# Fitting a minibinder to a bacterial conjugal transfer protein

The surface that this 84-residue minibinder covered on its target, a bacterial conjugal transfer protein, combined a stretch of exposed backbone with a patch of valine, leucine and phenylalanine side chains, bordered by arginine and lysine. All structures and changes in binding described here were computed, not measured.

Target sequence: MLKKYWIKCPICNGKTRVQVFHNTVLKDFPLFCPKCKLTHIIDVEKLEIVIKNTEKQTFIIYKKGYKNETFT

Starting binder: EKLYIIGKDLAKAGKKIIVKKDNGNTIIIKDENGEPLLIFDLDSDDPESALEFLKHQKKQFKNFPELQKLFDIAEKRIKKLLNQ

A model of the two together, with the target as the first chain:
């Protein structure tokens, strides 16, 4: 029987509306965090979450990769 | 073997994605074998939060018309709750 797991925001640890299974592999998945109000681009494998980027809809400097992004 | 859940990446993985609504409050994305991959929980204990989620997801998955249709149905239901 497959168990569902809530994906938590890697920034604030807030629950999101996304659930996965232990064998789910997500790449470049857009995770919306309702607490941060941002979409984070993540990878998921073996229930491990790695943040890659934050979408440009609103800006936040979160990881070193976002230091080069500007909003005009 | 690997699945991209960003719309273009799901198609690139070569797997057939089956989108099914479960009891009107969830959307389950399944692979070609019927195995569940991903669930969007649209339960509306907090309808404003659910609408905010749907606004962002509709933008991210614009290339998936069947998923857009399910998002629209869920959005209409949740807006009805807010008007009560």
């Amino acid at each position: 029987m497959l168990k569902k797991y809530w994906i938590k925001c890697p920034i604030c640890n807030g629950k999101t509306r996304v659930q996965v299974f232990h064998n789910t592999v997500l790449k470049d998945f857009p995770l919306f965090c309702p607490k941060c109000k941002l979409t984070h681009i993540i990878d998921v494998e073996k229930l491990e979450i790695v943040i890659k980027n934050t979408e440009k809809q609103t800006f936040i400097i979160y990881k070193k990769g976002y230091k080069n992004e500007t909003f005009t | 073997e690997k699945l991209y859940i960003i719309g273009k990446d799901l198609a690139k993985a070569g797997k057939k994605i089956i989108v099914k609504k479960d009891n009107g409050n969830t959307i389950i994305i399944k692979d070609e074998n019927g195995e569940p991959l991903l669930i969007f929980d649209l339960d509306s204990d907090d309808p404003e939060s659910a609408l905010e989620f749907l606004k962002h997801q509709k933008k991210q998955f614009k290339n998936f018309p069947e998923l857009q249709k399910l998002f629209d149905i869920a959005e209409k239901r949740i807006k009805k709750l807010l008007n009560q």

The binder's third strand made backbone hydrogen bonds with target R17, Q19 and T24, and laid its L38 and F40 against target V18 and F29. Its N-terminal loop ran along target V25 to F29, while its first helix covered target P30, F32 and K37. Each step made several replacements in the reference, meaning the best binder up to that point, so no replacement was tested alone.

## The third strand and its neighbours

Step 1 introduced D9L, L38I, L42R and A50N, and the complex was predicted to be far less stable. Binder L38 had rested on target V18, L26 and F29, while L42 and A50 had grazed target R17. The variant could not be placed reliably, so a poorer fit at 38 and repulsion between the two arginines remained guesses.

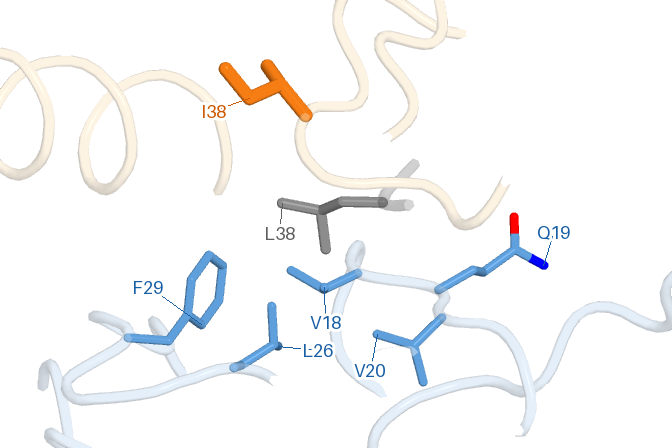
L38I is overlaid on the earlier pose, with the old side chain gray, the new one orange, and target residues including V18, L26 and F29 blue. Each close-up shows one of several predicted models, with close polar atoms joined by dashes; the discussion ignores those that don't recur across predictions.

Against the reference, step 2's L3F, L38I, F40Q and F53Y likely lost heavily on binding. No trustworthy pose emerged. Binder F40 had covered target V18 and F29, and a polar glutamine was probably a poor substitute on that greasy surface.

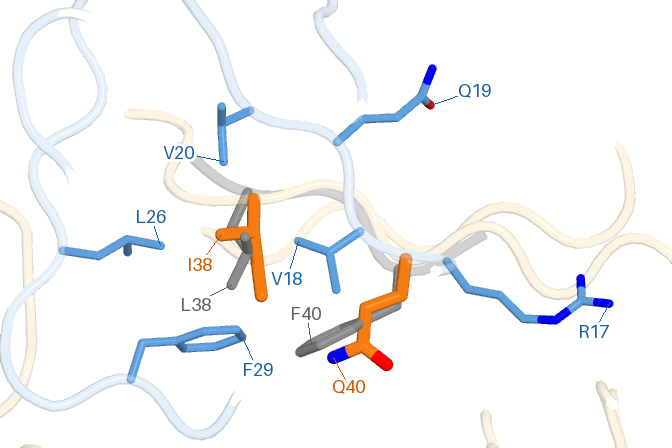
L38I and F40Q are shown with target V18, L26 and F29.

The predicted outcome for step 3, with D41F, L42I, K59W and F61A, was a loss. In a shifted pose, binder F41 kept the aspartate's backbone bonds to target R17, and W59 reached target F59. Binder A61, however, gave up the contact with target P30, which may have helped outweigh the gains.

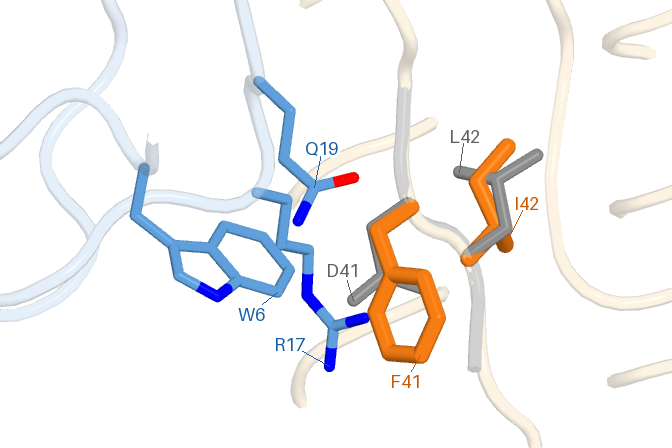
D41F and L42I appear beside target W6, R17 and Q19.

With I5Q, I39Y and D46P in step 4, the modelled complex became much less stable. Binder I5 had touched target L26 and F29, I39 had lain against target K4 and F21, and D46 had made a backbone hydrogen bond with target R17. Added polarity, bulk or backbone rigidity could each have hurt, but there was no dependable structure to tell them apart.

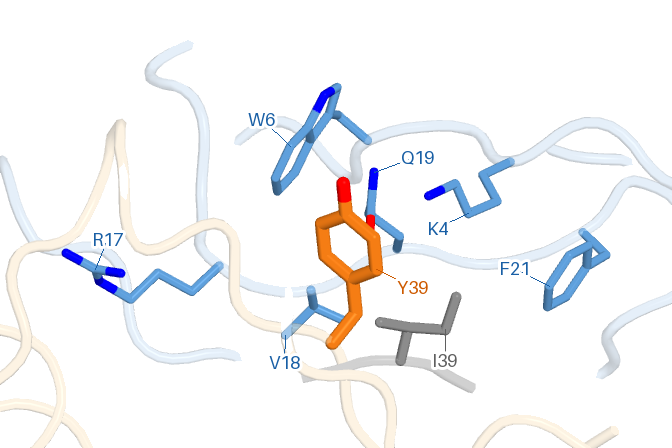
I39Y is laid onto the earlier pose near target K4, Q19 and F21.

Step 5's L37Y, D43V, E52S and F53W likely lost to the reference by a wide margin. Serine could not reproduce binder E52's salt bridge to target K37, and tryptophan needed more room than F53 had taken beside target R17, V18 and F32. The new contacts could not be established.

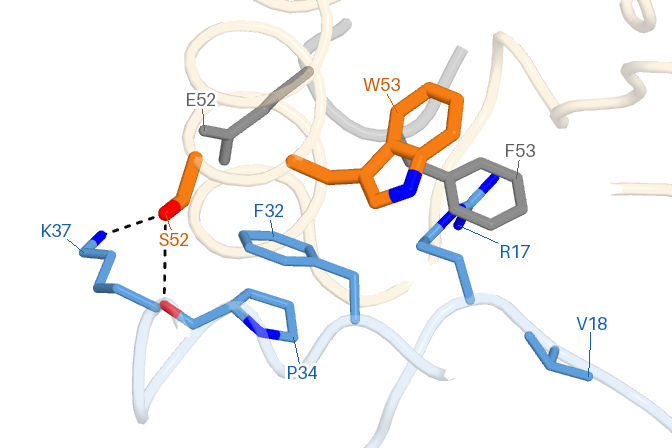
F53W and E52S are drawn with target R17, V18, F32 and K37.

For P36R, I39M, D41E and F53L in step 6, the computed result was a large loss. Binder P36 and I39 had both touched target F21, and D41 had fitted against target W6 and R17. Longer, more flexible side chains perhaps suited these sites less well, although the variant's placement was too uncertain to say.

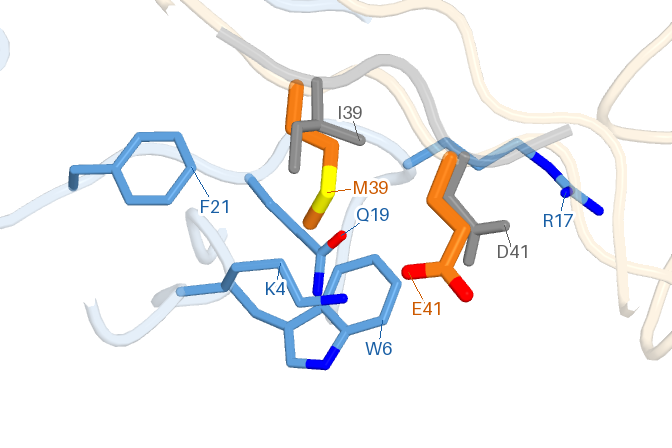
I39M and D41E are superimposed on the earlier pose by target K4, W6, R17 and F21.

Once the binder acquired I6V, L38R and L42M in step 7, the complex was expected to be far less stable. It had no convincing pose. A plausible cause was the arginine, which brought a charge to where leucine had nestled among target V18, L26 and F29.

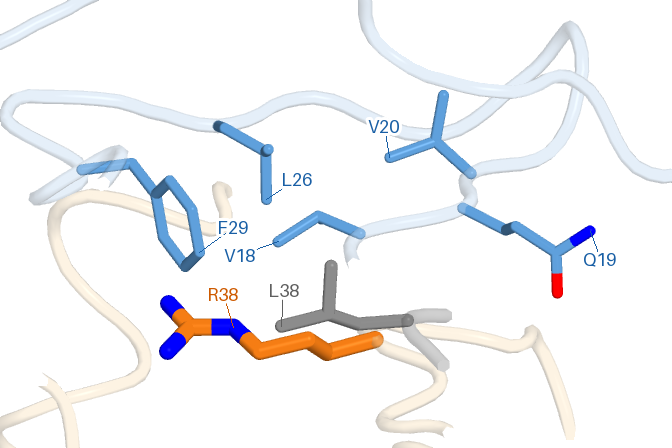
L38R is set on the earlier pose among target V18, L26 and F29.

## The N-terminal loop and first helix

Step 8 combined I6K, A50D and F53E, and likely lost badly on binding. Binder I6 had leaned on target D28 and F29, and F53 on target R17, V18 and F32. Charging both positions presumably spoiled their hydrophobic contacts, though no reliable geometry was available to check.

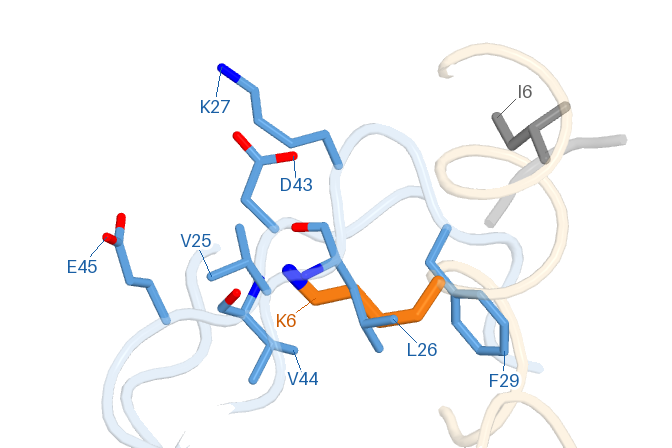
I6K is overlaid on the earlier pose near target L26, K27 and F29.

The predicted outcome for step 9, with I6L, K8P, L37I and K69R, was a gain, and this variant became the reference. The pose shifted, and binder L6 stayed on target F29 while adding a backbone hydrogen bond with target K27. Binder I37 kept the backbone bond to target T24, P8 brushed target D28, and R69 made no lasting contact. Binder Q60 also reached target T39, although other contacts lapsed, including binder F53's with target V18. Better backbone pairing along the loop may have contributed.

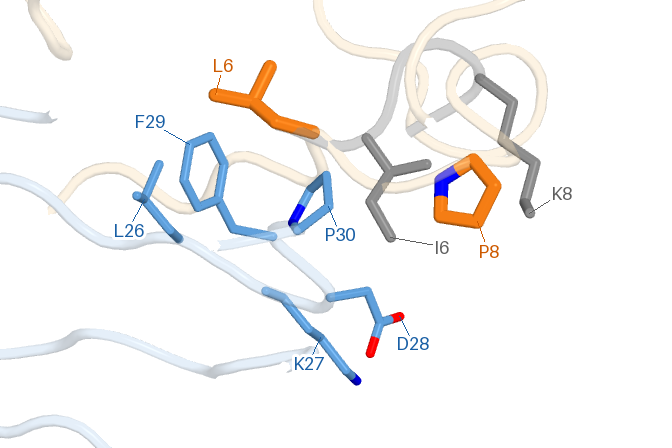
I6L and K8P are shown alongside target K27, D28 and F29.

Adding E1A, P36S and S49P in step 10 made the modelled complex less stable. Binder S36 still met target F21, but P49 lost the serine's hydrogen bond to target R17, and binder D41 stopped nestling against that arginine as the pose moved. Proline has no hydroxyl or backbone NH to donate, which may explain part of the loss.

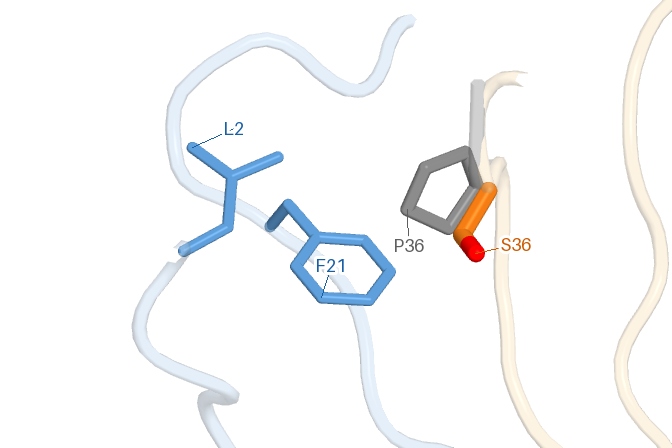
P36S appears with target L2 and F21.

Against the reference, step 11's Y4D, P36Y, D46W and F61V likely lost a great deal of binding. Binder Y4 had paired its backbone with target V25 and K27, and F61 had covered target F29 and P30. Neither D4 nor V61 held a steady contact, and binder Y36's added reach to target M1 apparently did not compensate.

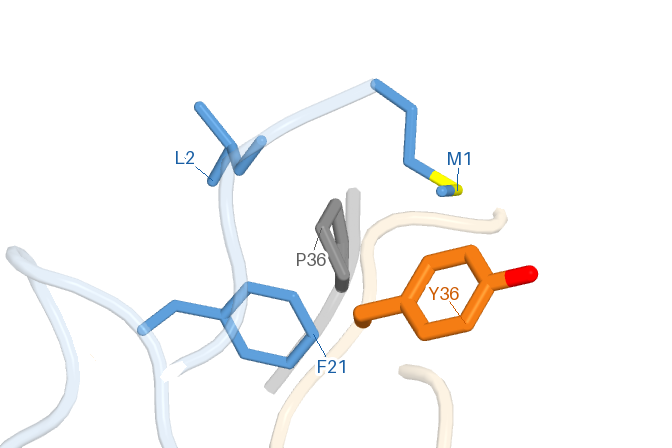
P36Y is drawn beside target M1, L2 and F21.

For I37A, F53Y and H56Q in step 12, the computed outcome was a large loss. All three positions kept their partners, so the local contacts did not explain it. Farther away, binder L6 let go of target K27 and F29, suggesting that the damage was indirect.

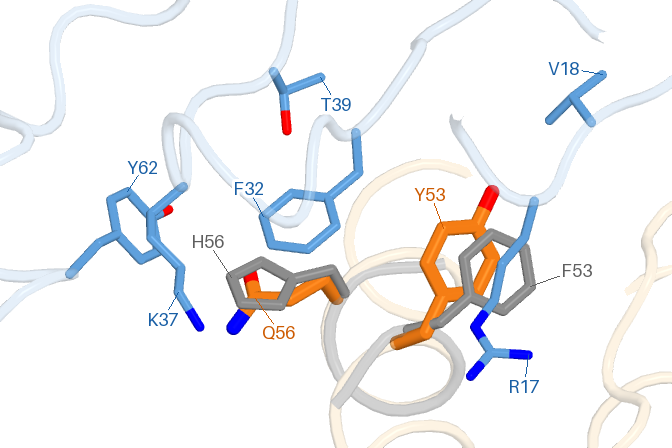
F53Y and H56Q are shown with target R17, F32 and K37.

When the binder took on E1G, I5E and L42V in step 13, the complex was predicted to be more stable, and all three were carried into the new reference. These positions had at most skimmed the target, before or after. Binder D41 gained a salt bridge to target R17, while F53 and F61 lost contact with target F32 and F29, respectively. The new bridge, and perhaps the acidic E5 near target K27, pointed tentatively to better charge pairing.

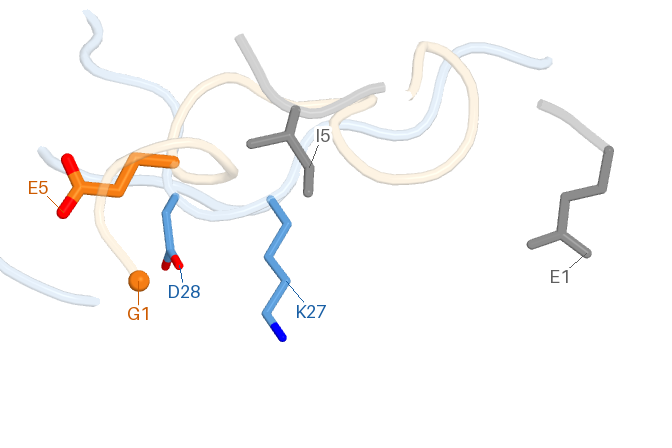
I5E and E1G are shown near target K27 and D28, with the old binder laid onto the new pose.

## Around target F29 and F32

Step 14's L6M, L38Q and H56L likely lost heavily to the reference. Binder L6 and L38 had shared target F29, and H56 had rested on target F32. As with arginine earlier, a polar residue at 38 was a reasonable suspect, but the complex could not be modelled with confidence.

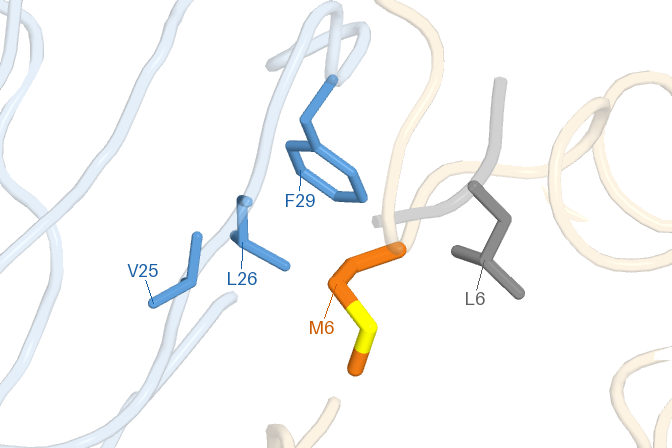
L6M appears beside target V25, L26 and F29.

The predicted outcome for Y4F, E5Y, L6I and L38V in step 15 was a wash, so the reference stayed. The smaller V38 kept target F29 but lost target L26. Binder I6 picked up that leucine and a backbone bond to target K27, and Y5 settled against the same lysine. The loop's gains may have offset the strand's loss.

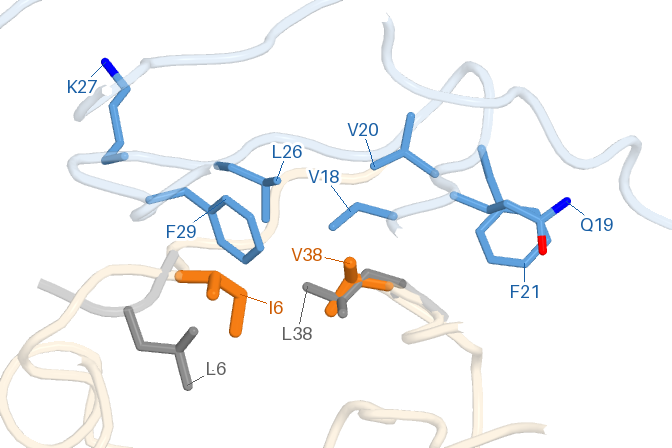
L38V and L6I are drawn with target L26, K27 and F29.

With G7V, A50E, H56F and K59Y in step 16, the complex was expected to be much less stable. Of the four original residues, only H56 had made a substantial contact, with target F32. Valine might also have strained the loop where glycine had sat, but without a credible pose the cause stayed open.

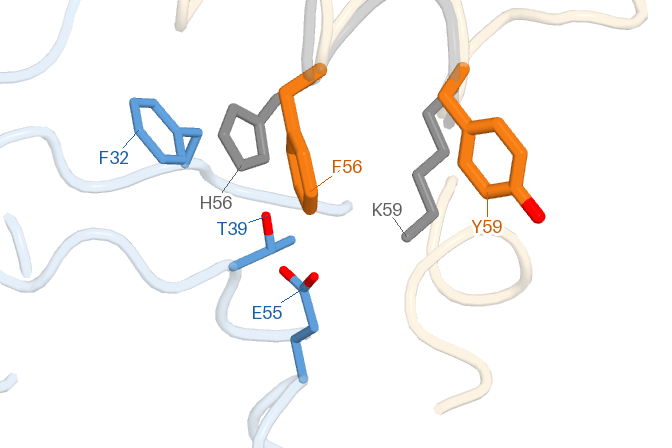
H56F and K59Y are placed on the earlier pose near target F32, T39 and E55.

## The interface as a whole

The best design overall came from step 13 and was predicted to bind better than the start. It carried E1G, I5E, I6L, K8P, L37I, L42V and K69R.

Final binder: GKLYELGPDLAKAGKKIIVKKDNGNTIIIKDENGEPILIFDVDSDDPESALEFLKHQKKQFKNFPELQRLFDIAEKRIKKLLNQ

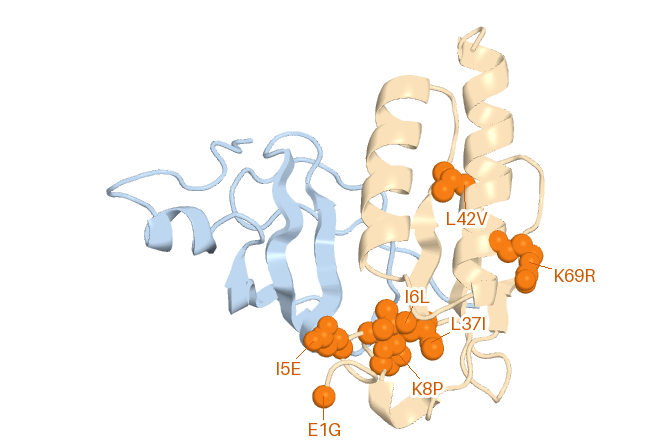
The final complex is shown with the target pale blue, the binder pale orange, and side chains that differ from the start as orange spheres.

The predictions favored a binder whose positions 37, 39 and 41 made backbone bonds to target T24, Q19 and R17. Hydrophobic side chains completed this core: leucine or isoleucine at 6, leucine at 38 and phenylalanine at 40 around target F29, with P36 and I39 on target F21. Valine at 38 was tolerated in a variant with added loop contacts.

At the rim, they favored acidic and hydrogen-bonding partners for the target's basic residues, with binder D41, D43, D46 and S49 around target R17 and binder E52 opposite target K37. They also favored keeping the rings of binder F53, H56 and F61 against target R17, F32 and P30, respectively.

The changes to avoid, each inferred from combined replacements, were polar or charged residues at binder positions 6, 38 and 40, proline at 49, smaller side chains at 61, and the replacements tried at 39, 53 and 56.